# A nanobody against a MarR family regulator from Calditrichota

Target, a MarR family transcriptional regulator (possibly one domain of it): MAEKDLKDLADLKAIFRLSSTKSPSEVTLRSAEWAIITQIDGHKSIGDVAEILALSTDEAINLFNGLFQKGLIEILSVAKEEKKQVPLSFFEKLSEELTKIIGPVAPYLIEDTLWDMEIKKEECDVRKIPEMIEAISEEIPDELKRVQFQKVMLEEMKNLESA

Starting nanobody (VHH): QVQLVESGGGLVQTGDSLRLSCAASGRTSSNTMMGWFRQAPGKERELVAAILLNGGGTYYADFAKGRFTISRDNAKNMLYLRMSSLKPEDTAVYYCAADDYSRDTSPDYDYDYWGQGTQVTVSS

Predicted starting complex, target first:
């Protein structure tokens, strides 16, 4: 529990609140730590605070980590980029449409492309989809078929934005 | 180098208000953190309130919230602590402190500059 989530603390979008159970007055703090504390309002991220205090990213992360390890601040949210997950139905549609265009080689092209881009279907970020579709399109030699695939998948990408 | 001189302490009664002043002389920077601390007899020094000179962020200890207000006049190099609804437990020596947090070259946890303190005594 104490050491976990160092990756989350390195995320400049992490947002903190002051602890409800341990007051900063229970420990002796450096002036830089007090400066951080004056900026914690439940809305500013590590990155926001670093900019306000004119601290480097590394300095800010170190100070926040120290306050966190002392139990003086608590993670309110880790504002990682909101990653809309691509539903598995999108990959089913992709396979179906690509098969109509290039035939039984389609599943292998899709698998190779996912592997090359390090994409897992179960946790795919919707923002990776345009690049994936472009990569697959480049492997379709017939220009008419390529445009057909692109048009169909453009519609499917629009459906992802509305979900 | 910064020199800090507190004033405005004294003997008051429960429920009274009092304003402490801290005159800073010397050079401060945009990275200066200032604060009021207090120390009652037999107790450790504790933060009362802190303020970031640029940006205006503040922090108040729980006992000070709603009763004390820290403020800064940058043009005059003055730091203030307005205390209202004073209680006997607020009796202490109050210290003004300052530090440049970007030049933290010391491993210790104290501010670099401290005033000599001003006594506040609150009677029943």
């Amino acid at each position: 529990m104490a050491e976990k989530d160092l990756k989350d603390l390195a995320d400049l979008k992490a947002i903190f609140r002051l602890s409800s159970t341990k007051s900063p007055s229970e420990v002796t703090l450096r002036s830089a730590e007090w400066a951080i504390i004056t900026q914690i309002d439940g809305h500013k991220s590590i990155g926001d605070v670093a900019e306000i205090l004119a601290l480097s990213t590394d300095e800010a992360i170190n100070l926040f980590n120290g306050l966190f390890q002392k139990g003086l601040i608590e993670i309110l949210s880790v504002a990682k980029e909101e990653k809309k997950q691509v539903p598995l139905s999108f990959f089913e549609k992709l396979s179906e449409e690509l098969t109509k265009i290039i035939g039984p080689v389609a599943p292998y092209l899709i698998e190779d492309t996912l592997w090359d881009m390090e994409i897992k279907k179960e946790e795919c970020d919707v923002r990776k989809i345009p690049e994936m579709i472009e990569a697959i399109s480049e492997e379709i030699p017939d220009e008419l078929k390529r445009v057909q695939f692109q048009k169909v998948m453009l519609e499917e990408m629009k459906n992802l934005e509305s979900a | 180098q910064v020199q800090l001189v507190e004033s405005g302490g004294g003997l008051v009664q429960t429920g009274d208000s009092l304003r402490l002043s801290c005159a800073a002389s010397g050079r401060t920077s945009s990275n200066t953190m200032m604060g009021w601390f207090r120390q009652a007899p037999g107790k450790e020094r504790e933060l009362v309130a802190a303020i970031l000179l640029n940006g205006g962020g503040t922090y108040y200890a729980d006992f000070a919230k709603g009763r004390f207000t820290i403020s800064r006049d940058n043009a005059k190099n003055m730091l203030y602590l307005r205390m209202s609804s004073l209680k006997p437990e607020d009796t202490a020596v109050y210290y003004c402190a300052a530090d440049d947090y970007s030049r933290d070259t010391s491993p210790d946890y104290d501010y670099d500059y401290w005033g000599q303190g001003t006594q506040v005594t609150v009677s029943s």

The site centred on the target helix that carries Ser31, Ala32, Trp34, Ala35, Ile37, Thr38 and Gln39. It was bordered by Pro24, a loop ending in Arg30, and a helical stretch containing Leu53. Residues are numbered sequentially along each chain, not by an antibody scheme.

In the starting model, the nanobody's Met33 (CDR1), Leu47 (framework), Tyr59 (CDR2) and Phe-like aromatic Tyr111 (CDR3) surrounded target Trp34. Its Leu52 and Tyr101 met target Leu53, its Asp99 hydrogen-bonded to target Ser31, and its Asp104 formed a salt bridge with target Arg30.

Every structure and outcome here came from computation, and no affinity was measured. Each variant was built on the best design so far and compared with it. All substitutions refer to the nanobody.

## Around the Trp34 helix

Tyr111Phe gave a higher predicted affinity and was carried forward. This CDR3 ring lay against target Ser31 and Trp34 both before and after the substitution. The contacts did not explain the gain, though a hydroxyl with no partner may have been a small burden beside the tryptophan.

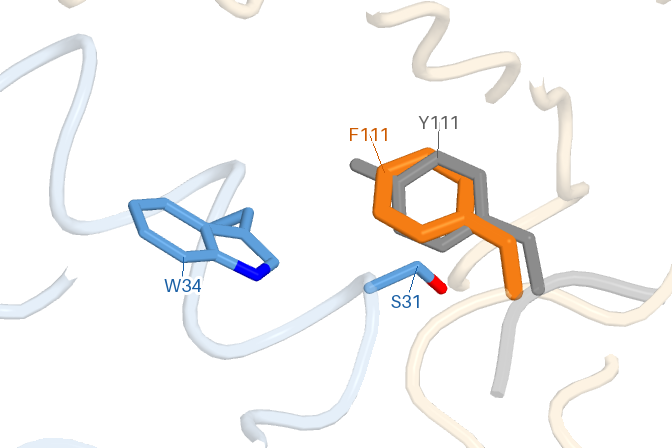
Tyr111Phe beside target Ser31 and Trp34, with the old side chain in gray, the new one in orange and target residues in blue. Here and below, any dashes link polar atoms that lie close in one sampled model; the discussion ignores those that don't recur across predictions.

Gly55Asp + Gly57Leu + Tyr101Leu outperformed that design in silico, and all three were kept. In CDR2, Asp55 made a hydrogen bond to target Gln39 where glycine had made no steady contact, while Leu57 only brushed target Thr38, Gln39 and Lys44. In CDR3, Tyr101 had touched target Ser31, Ala32, Ala35, Leu53 and Leu55 and bonded to the Leu53 backbone, but leucine kept only Ala32.

Elsewhere, nanobody Asn31 took over the bond to the Leu53 backbone, Asn54 bonded to the backbone of target Ile52, and Leu52 settled against target Gln39. The smaller residue at 101 may have let neighbouring loops approach, but no single substitution could be credited.

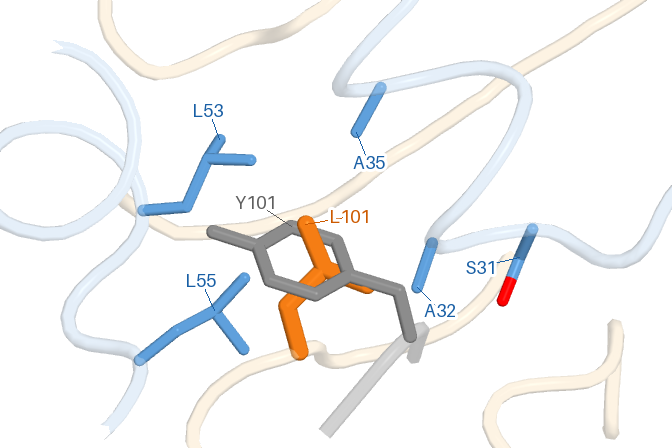
Tyr101Leu with target Ser31, Ala32, Ala35, Leu53 and Leu55.

## CDR2 and its neighbours

Asn54Pro + Asp55Tyr + Tyr59Trp was expected to be a much weaker binder, and the model could not place it reliably. Asn54 and Asp55 had supplied the new hydrogen bonds to target Ile52 and Gln39. Tyr59 had bonded to target Ser23 while resting on Pro24, Trp34 and Ile37. Proline restricts a loop's backbone, and the two larger rings may have crowded these contacts.

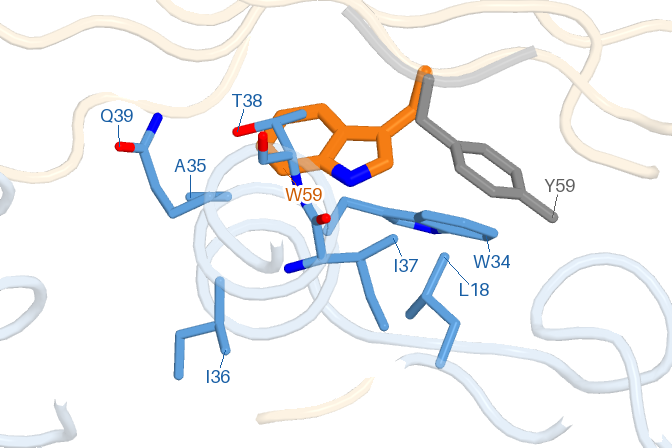
Tyr59Trp, superposed on the earlier complex, near target Leu18, Trp34, Ile37 and Thr38.

With Leu52Gln + Leu101Glu + Asp110Asn, predicted affinity was far lower and the nanobody docked differently. Leu52 had lain against target Gln39 and Leu53, Leu101 against Ala32, and Asp110 against Arg30. In the new arrangement, Gln52 grazed target Ile102 and Lys145, Asn110 grazed target Pro104, and Glu101 had no lasting partner. Making two hydrophobic contacts polar and removing a negative charge beside an arginine plausibly weakened the original fit.

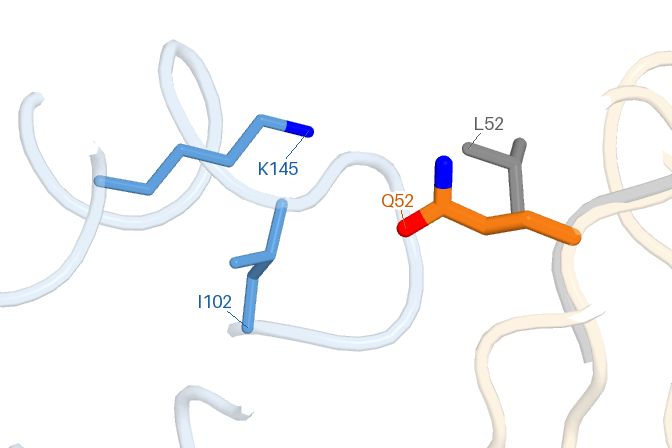
Leu52Gln with target Ile102 and Lys145, the earlier nanobody superposed on the variant.

Asp55Trp + Tyr109Asp + Phe111Met underperformed badly in silico, yielding no dependable complex. It gave up the Asp55 bond to target Gln39 and exchanged the flat ring beside Trp34 for a flexible chain. It also replaced Tyr109, which in the best design so far touched target Ala32, bonded to Glu59, and made backbone hydrogen bonds with Ser31 and Ala32. An aspartate there might have been repelled by Glu59, though the three effects could not be separated.

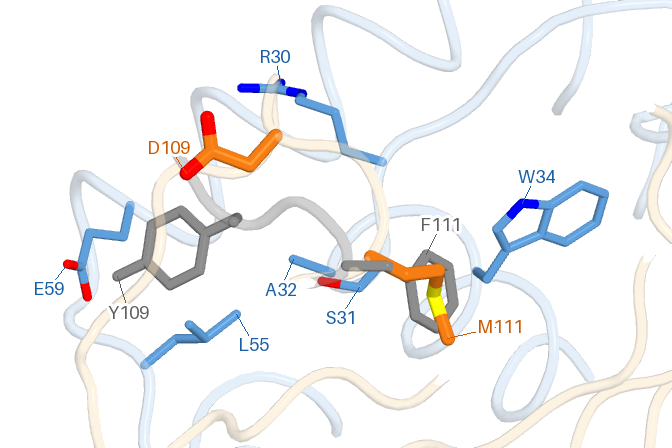
Tyr109Asp + Phe111Met, superposed on the earlier complex, with target Arg30, Ser31, Ala32, Trp34 and Glu59.

## The face around Ser31 and Ala35

Met33Phe + Asn54Lys + Asp99Glu was predicted to be strongly deleterious, and its position on the target was uncertain. Met33 had fitted against target Ser31, Trp34 and Ala35, Asn54 had bonded to the Ile52 backbone, and Asp99 had bonded to Ser31. A rigid ring at 33 or a longer acid at 99 may have been too much for this close approach to the helix.

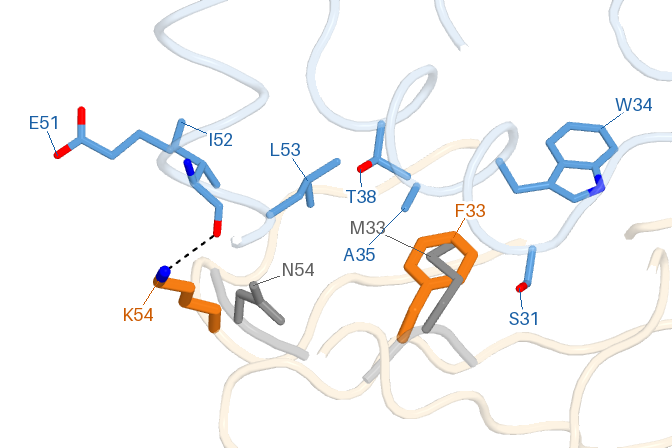
Met33Phe + Asn54Lys with target Ser31, Trp34, Ala35, Thr38, Ile52 and Leu53.

Asp99Tyr alone made a far poorer predicted binder. The aspartate had both touched and hydrogen-bonded to target Ser31, whereas the tyrosine ended up on target Pro104 in a different binding mode. This single substitution suggested that the site needed a short hydrogen-bond acceptor at 99 and could not accommodate a large ring.

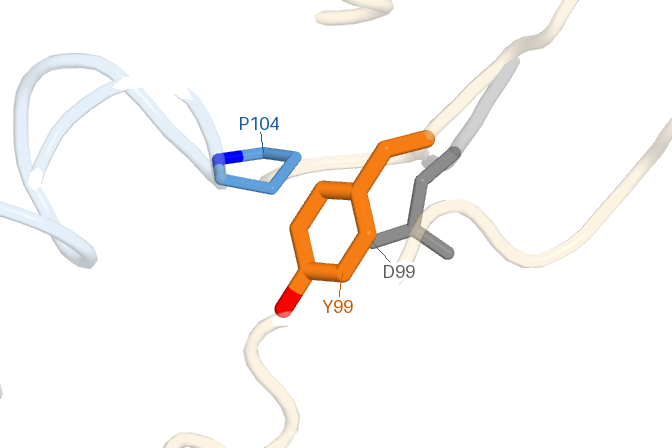
Asp99Tyr with target Pro104, the earlier nanobody superposed on the variant.

Predicted affinity also fell steeply with Asp55Asn + Leu101Val + Tyr109Phe. Asn55 preserved the bond to target Gln39, and Val101 reached Ser31, Ala35 and Leu53 as well as Ala32. Phe109, however, lost the tyrosine's contacts with target Ser31, Ala32 and Glu59 and merely skimmed Arg30. Nanobody Asn31 also lost its bond to the Leu53 backbone.

Some neighbours gained contacts, including a backbone bond from Asp110 to target Ser31. The lost polar links, with nothing taking over at Glu59, may have outweighed the added packing.

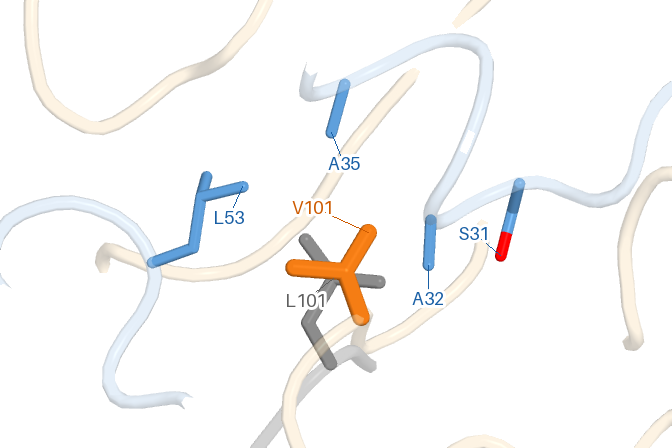
Leu101Val with target Ser31, Ala32, Ala35 and Leu53.

Met33Ala + Leu52Ile + Asn54Glu was a much poorer predicted binder, with no trustworthy placement. Alanine removed most of the side chain that had covered target Trp34 and Ala35. Isoleucine changed the branching of the residue against target Gln39 and Leu53, and glutamate lacked the side-chain donor that asparagine could offer the Ile52 backbone. A gap at 33 was one plausible cause among these.

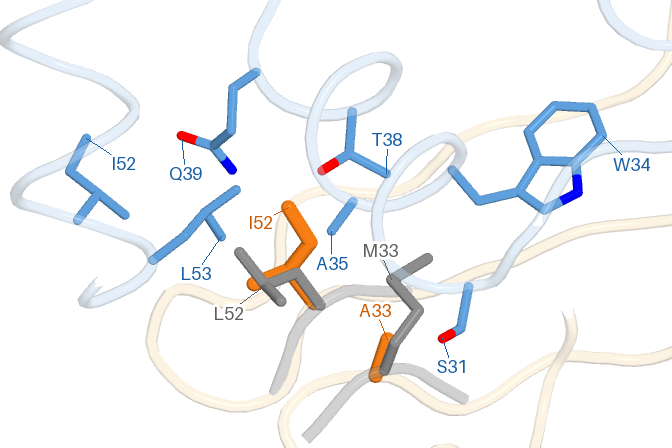
Met33Ala + Leu52Ile, superposed on the earlier complex, with target Ser31, Trp34, Ala35, Gln39 and Leu53.

## CDR3 near Arg30 and Glu59

Asn54Lys + Pro107Val + Asp108Lys was predicted to be roughly neutral and was not kept. Lys54 still bonded to the backbone of target Ile52, so lysine there was unlikely to have been the sole cause of the earlier loss. Pro107 had only brushed target Arg30, whereas Val107 bonded to it through the backbone and touched Glu59. Position 108 lost its own backbone bond to Arg30. Along with small shifts around target Ser31 and Gln39, these gains and losses appeared to cancel.

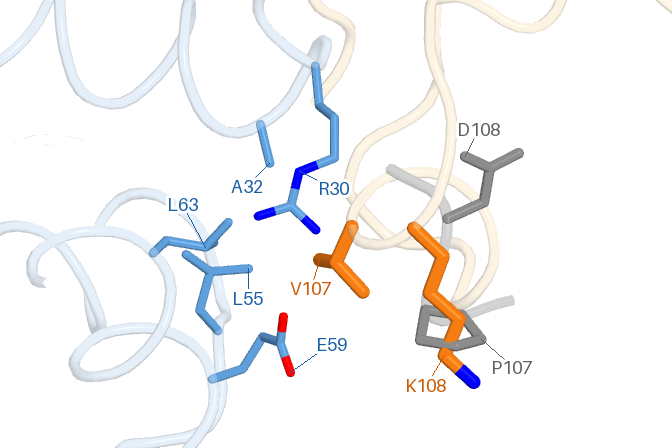
Pro107Val + Asp108Lys, with the two designs superposed, near target Arg30, Ala32, Glu59 and Leu63.

Asn54Val + Asp104Gly + Tyr109Arg was expected to be a stronger binder and became the best design so far. The substituted residues themselves touched little. Val54 gave up the bond to target Ile52, and Arg109 traded the tyrosine's contacts for a glancing one with Arg30. Asp104 had already lost its starting salt bridge, and glycine likewise had no steady partner.

The gain in contacts came at nanobody Thr105, which now lay against target Ala32 and Leu63 and hydrogen-bonded to Glu59. A flexible glycine next door, together with the departure of Tyr109, may have let CDR3 rearrange. Tyr109 was thus replaceable in a setting where another residue filled its role.

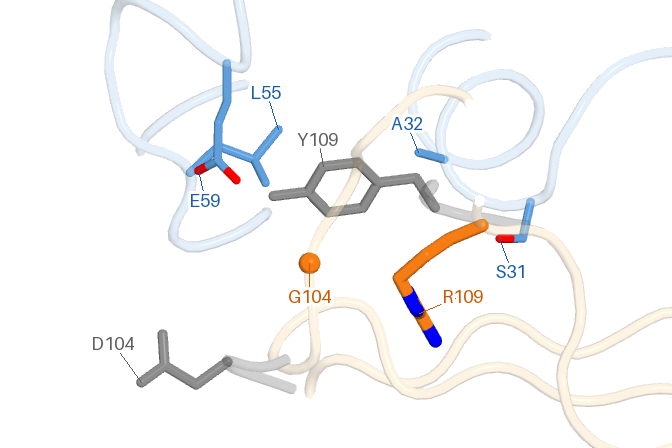
Asp104Gly + Tyr109Arg with target Ser31, Ala32, Leu55 and Glu59.

## Contacts along CDR2

Val54Trp lowered the predicted affinity. Like valine, the tryptophan made only marginal contact with target Ile52. Farther away, nanobody Tyr59 gained target Leu18 but lost its bond to Ser25, Asp62 lost its bond to target Ser23, and Asp110 left target Arg30. The bulky ring may have nudged the whole nanobody without adding useful packing.

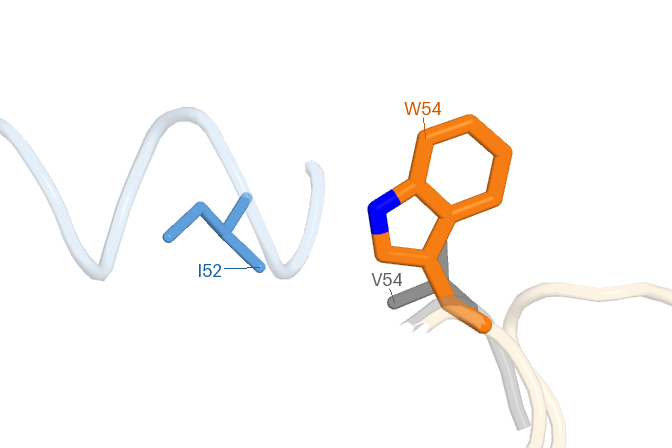
Val54Trp beside target Ile52.

Tyr59Arg + Ser106Arg + Arg109Tyr was predicted to be highly deleterious, and no convincing complex emerged. Tyr59 had bonded to target Ser23 and Ser25 while covering Pro24, Trp34 and Ile37, a largely nonpolar patch ill suited to a charge. Ser106 had bonded through its backbone to target Arg30, so arginine there brought like charges together. The restored Tyr109 may also have competed with Thr105 for space.

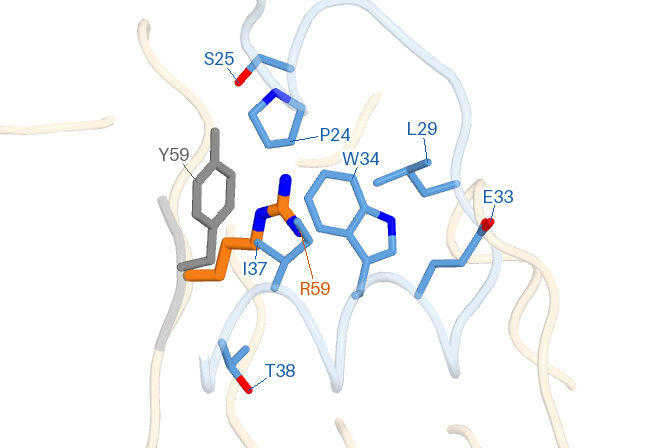
Tyr59Arg, superposed on the earlier complex, with target Pro24, Ser25, Trp34 and Ile37.

Tyr59Asp + Arg109Ile + Phe111Trp fell far short in silico and also lacked a reliable placement. Aspartate could not supply the ring that had covered target Pro24, Trp34 and Ile37, and tryptophan enlarged the side chain fitted against Ser31 and Trp34. Arg109 had made little contact to lose. Every variant that replaced Tyr59 had fared badly in prediction, although each carried other substitutions too.

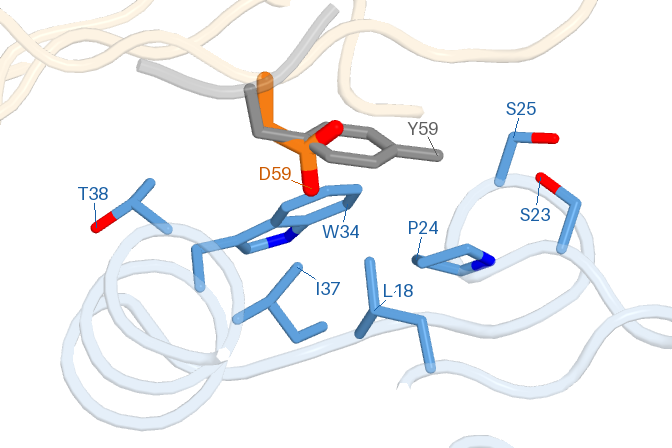
Tyr59Asp with target Ser23, Pro24, Ser25, Trp34 and Ile37.

Leu57Ser left the predicted affinity about the same and was not adopted. Leucine had only skirted target Thr38, Gln39 and Lys44, while serine touched Thr38 and hydrogen-bonded to Gln39. The new bond brought no evident benefit, perhaps because water could satisfy these groups equally well at the edge of the interface.

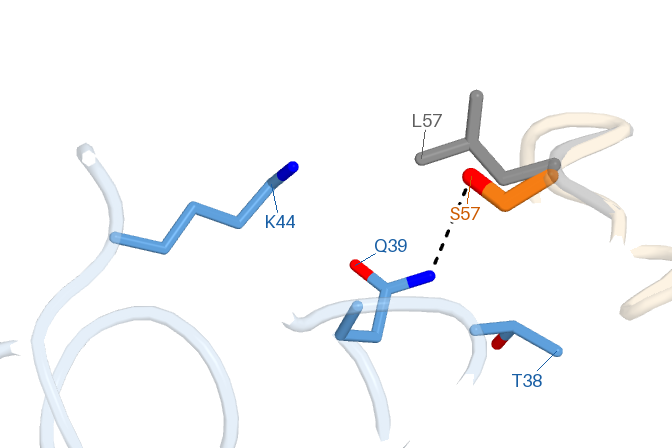
Leu57Ser with target Thr38, Gln39 and Lys44.

## The resulting interface

The best design overall carried Asn54Val + Gly55Asp + Gly57Leu + Tyr101Leu + Asp104Gly + Tyr109Arg + Tyr111Phe. It was a far better predicted binder than the starting nanobody, and its interface was modelled with confidence.

Final nanobody: QVQLVESGGGLVQTGDSLRLSCAASGRTSSNTMMGWFRQAPGKERELVAAILLVDGLTYYADFAKGRFTISRDNAKNMLYLRMSSLKPEDTAVYYCAADDLSRGTSPDRDFDYWGQGTQVTVSS

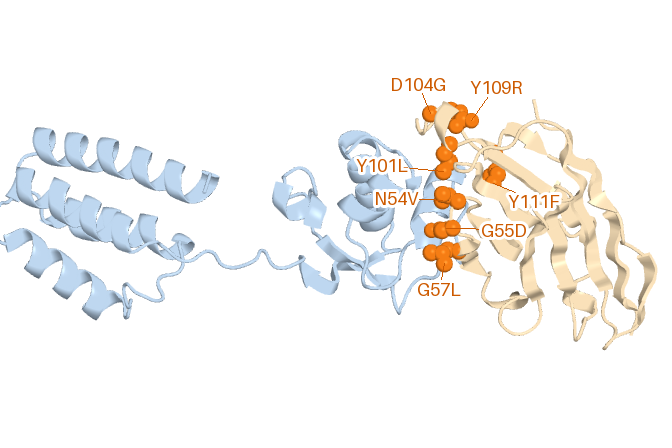
The final complex, with the target in pale blue, the nanobody in pale orange and side chains that differ from the start as orange spheres.

The predictions favored a hydrophobic collar around target Trp34, made of nanobody Met33, Leu47, Tyr59 and Phe111. Tyr59 combined a ring for packing with hydrogen bonds to target Ser23 and Ser25, supported by Asp62. Nanobody Leu52 and Leu101 supplied aliphatic contacts with target Leu53 and Ala32.

Around that core, the models favored short polar side chains: Asp99 for target Ser31, Asp55 for Gln39, Asn31 for the Leu53 backbone and Thr105 for Glu59. The backbone at 105 and 106, together with Asp110, held target Arg30. Position 57 accepted either leucine or serine, and 109 needed little direct contact once Thr105 was engaged.

The clearest things to avoid, each tested alone, were large aromatic residues at 99 and, less severely, at 54. Combined substitutions also argued against replacing Met33 or Tyr59, making 52 and 101 polar, or giving up the link to target Glu59 without a replacement.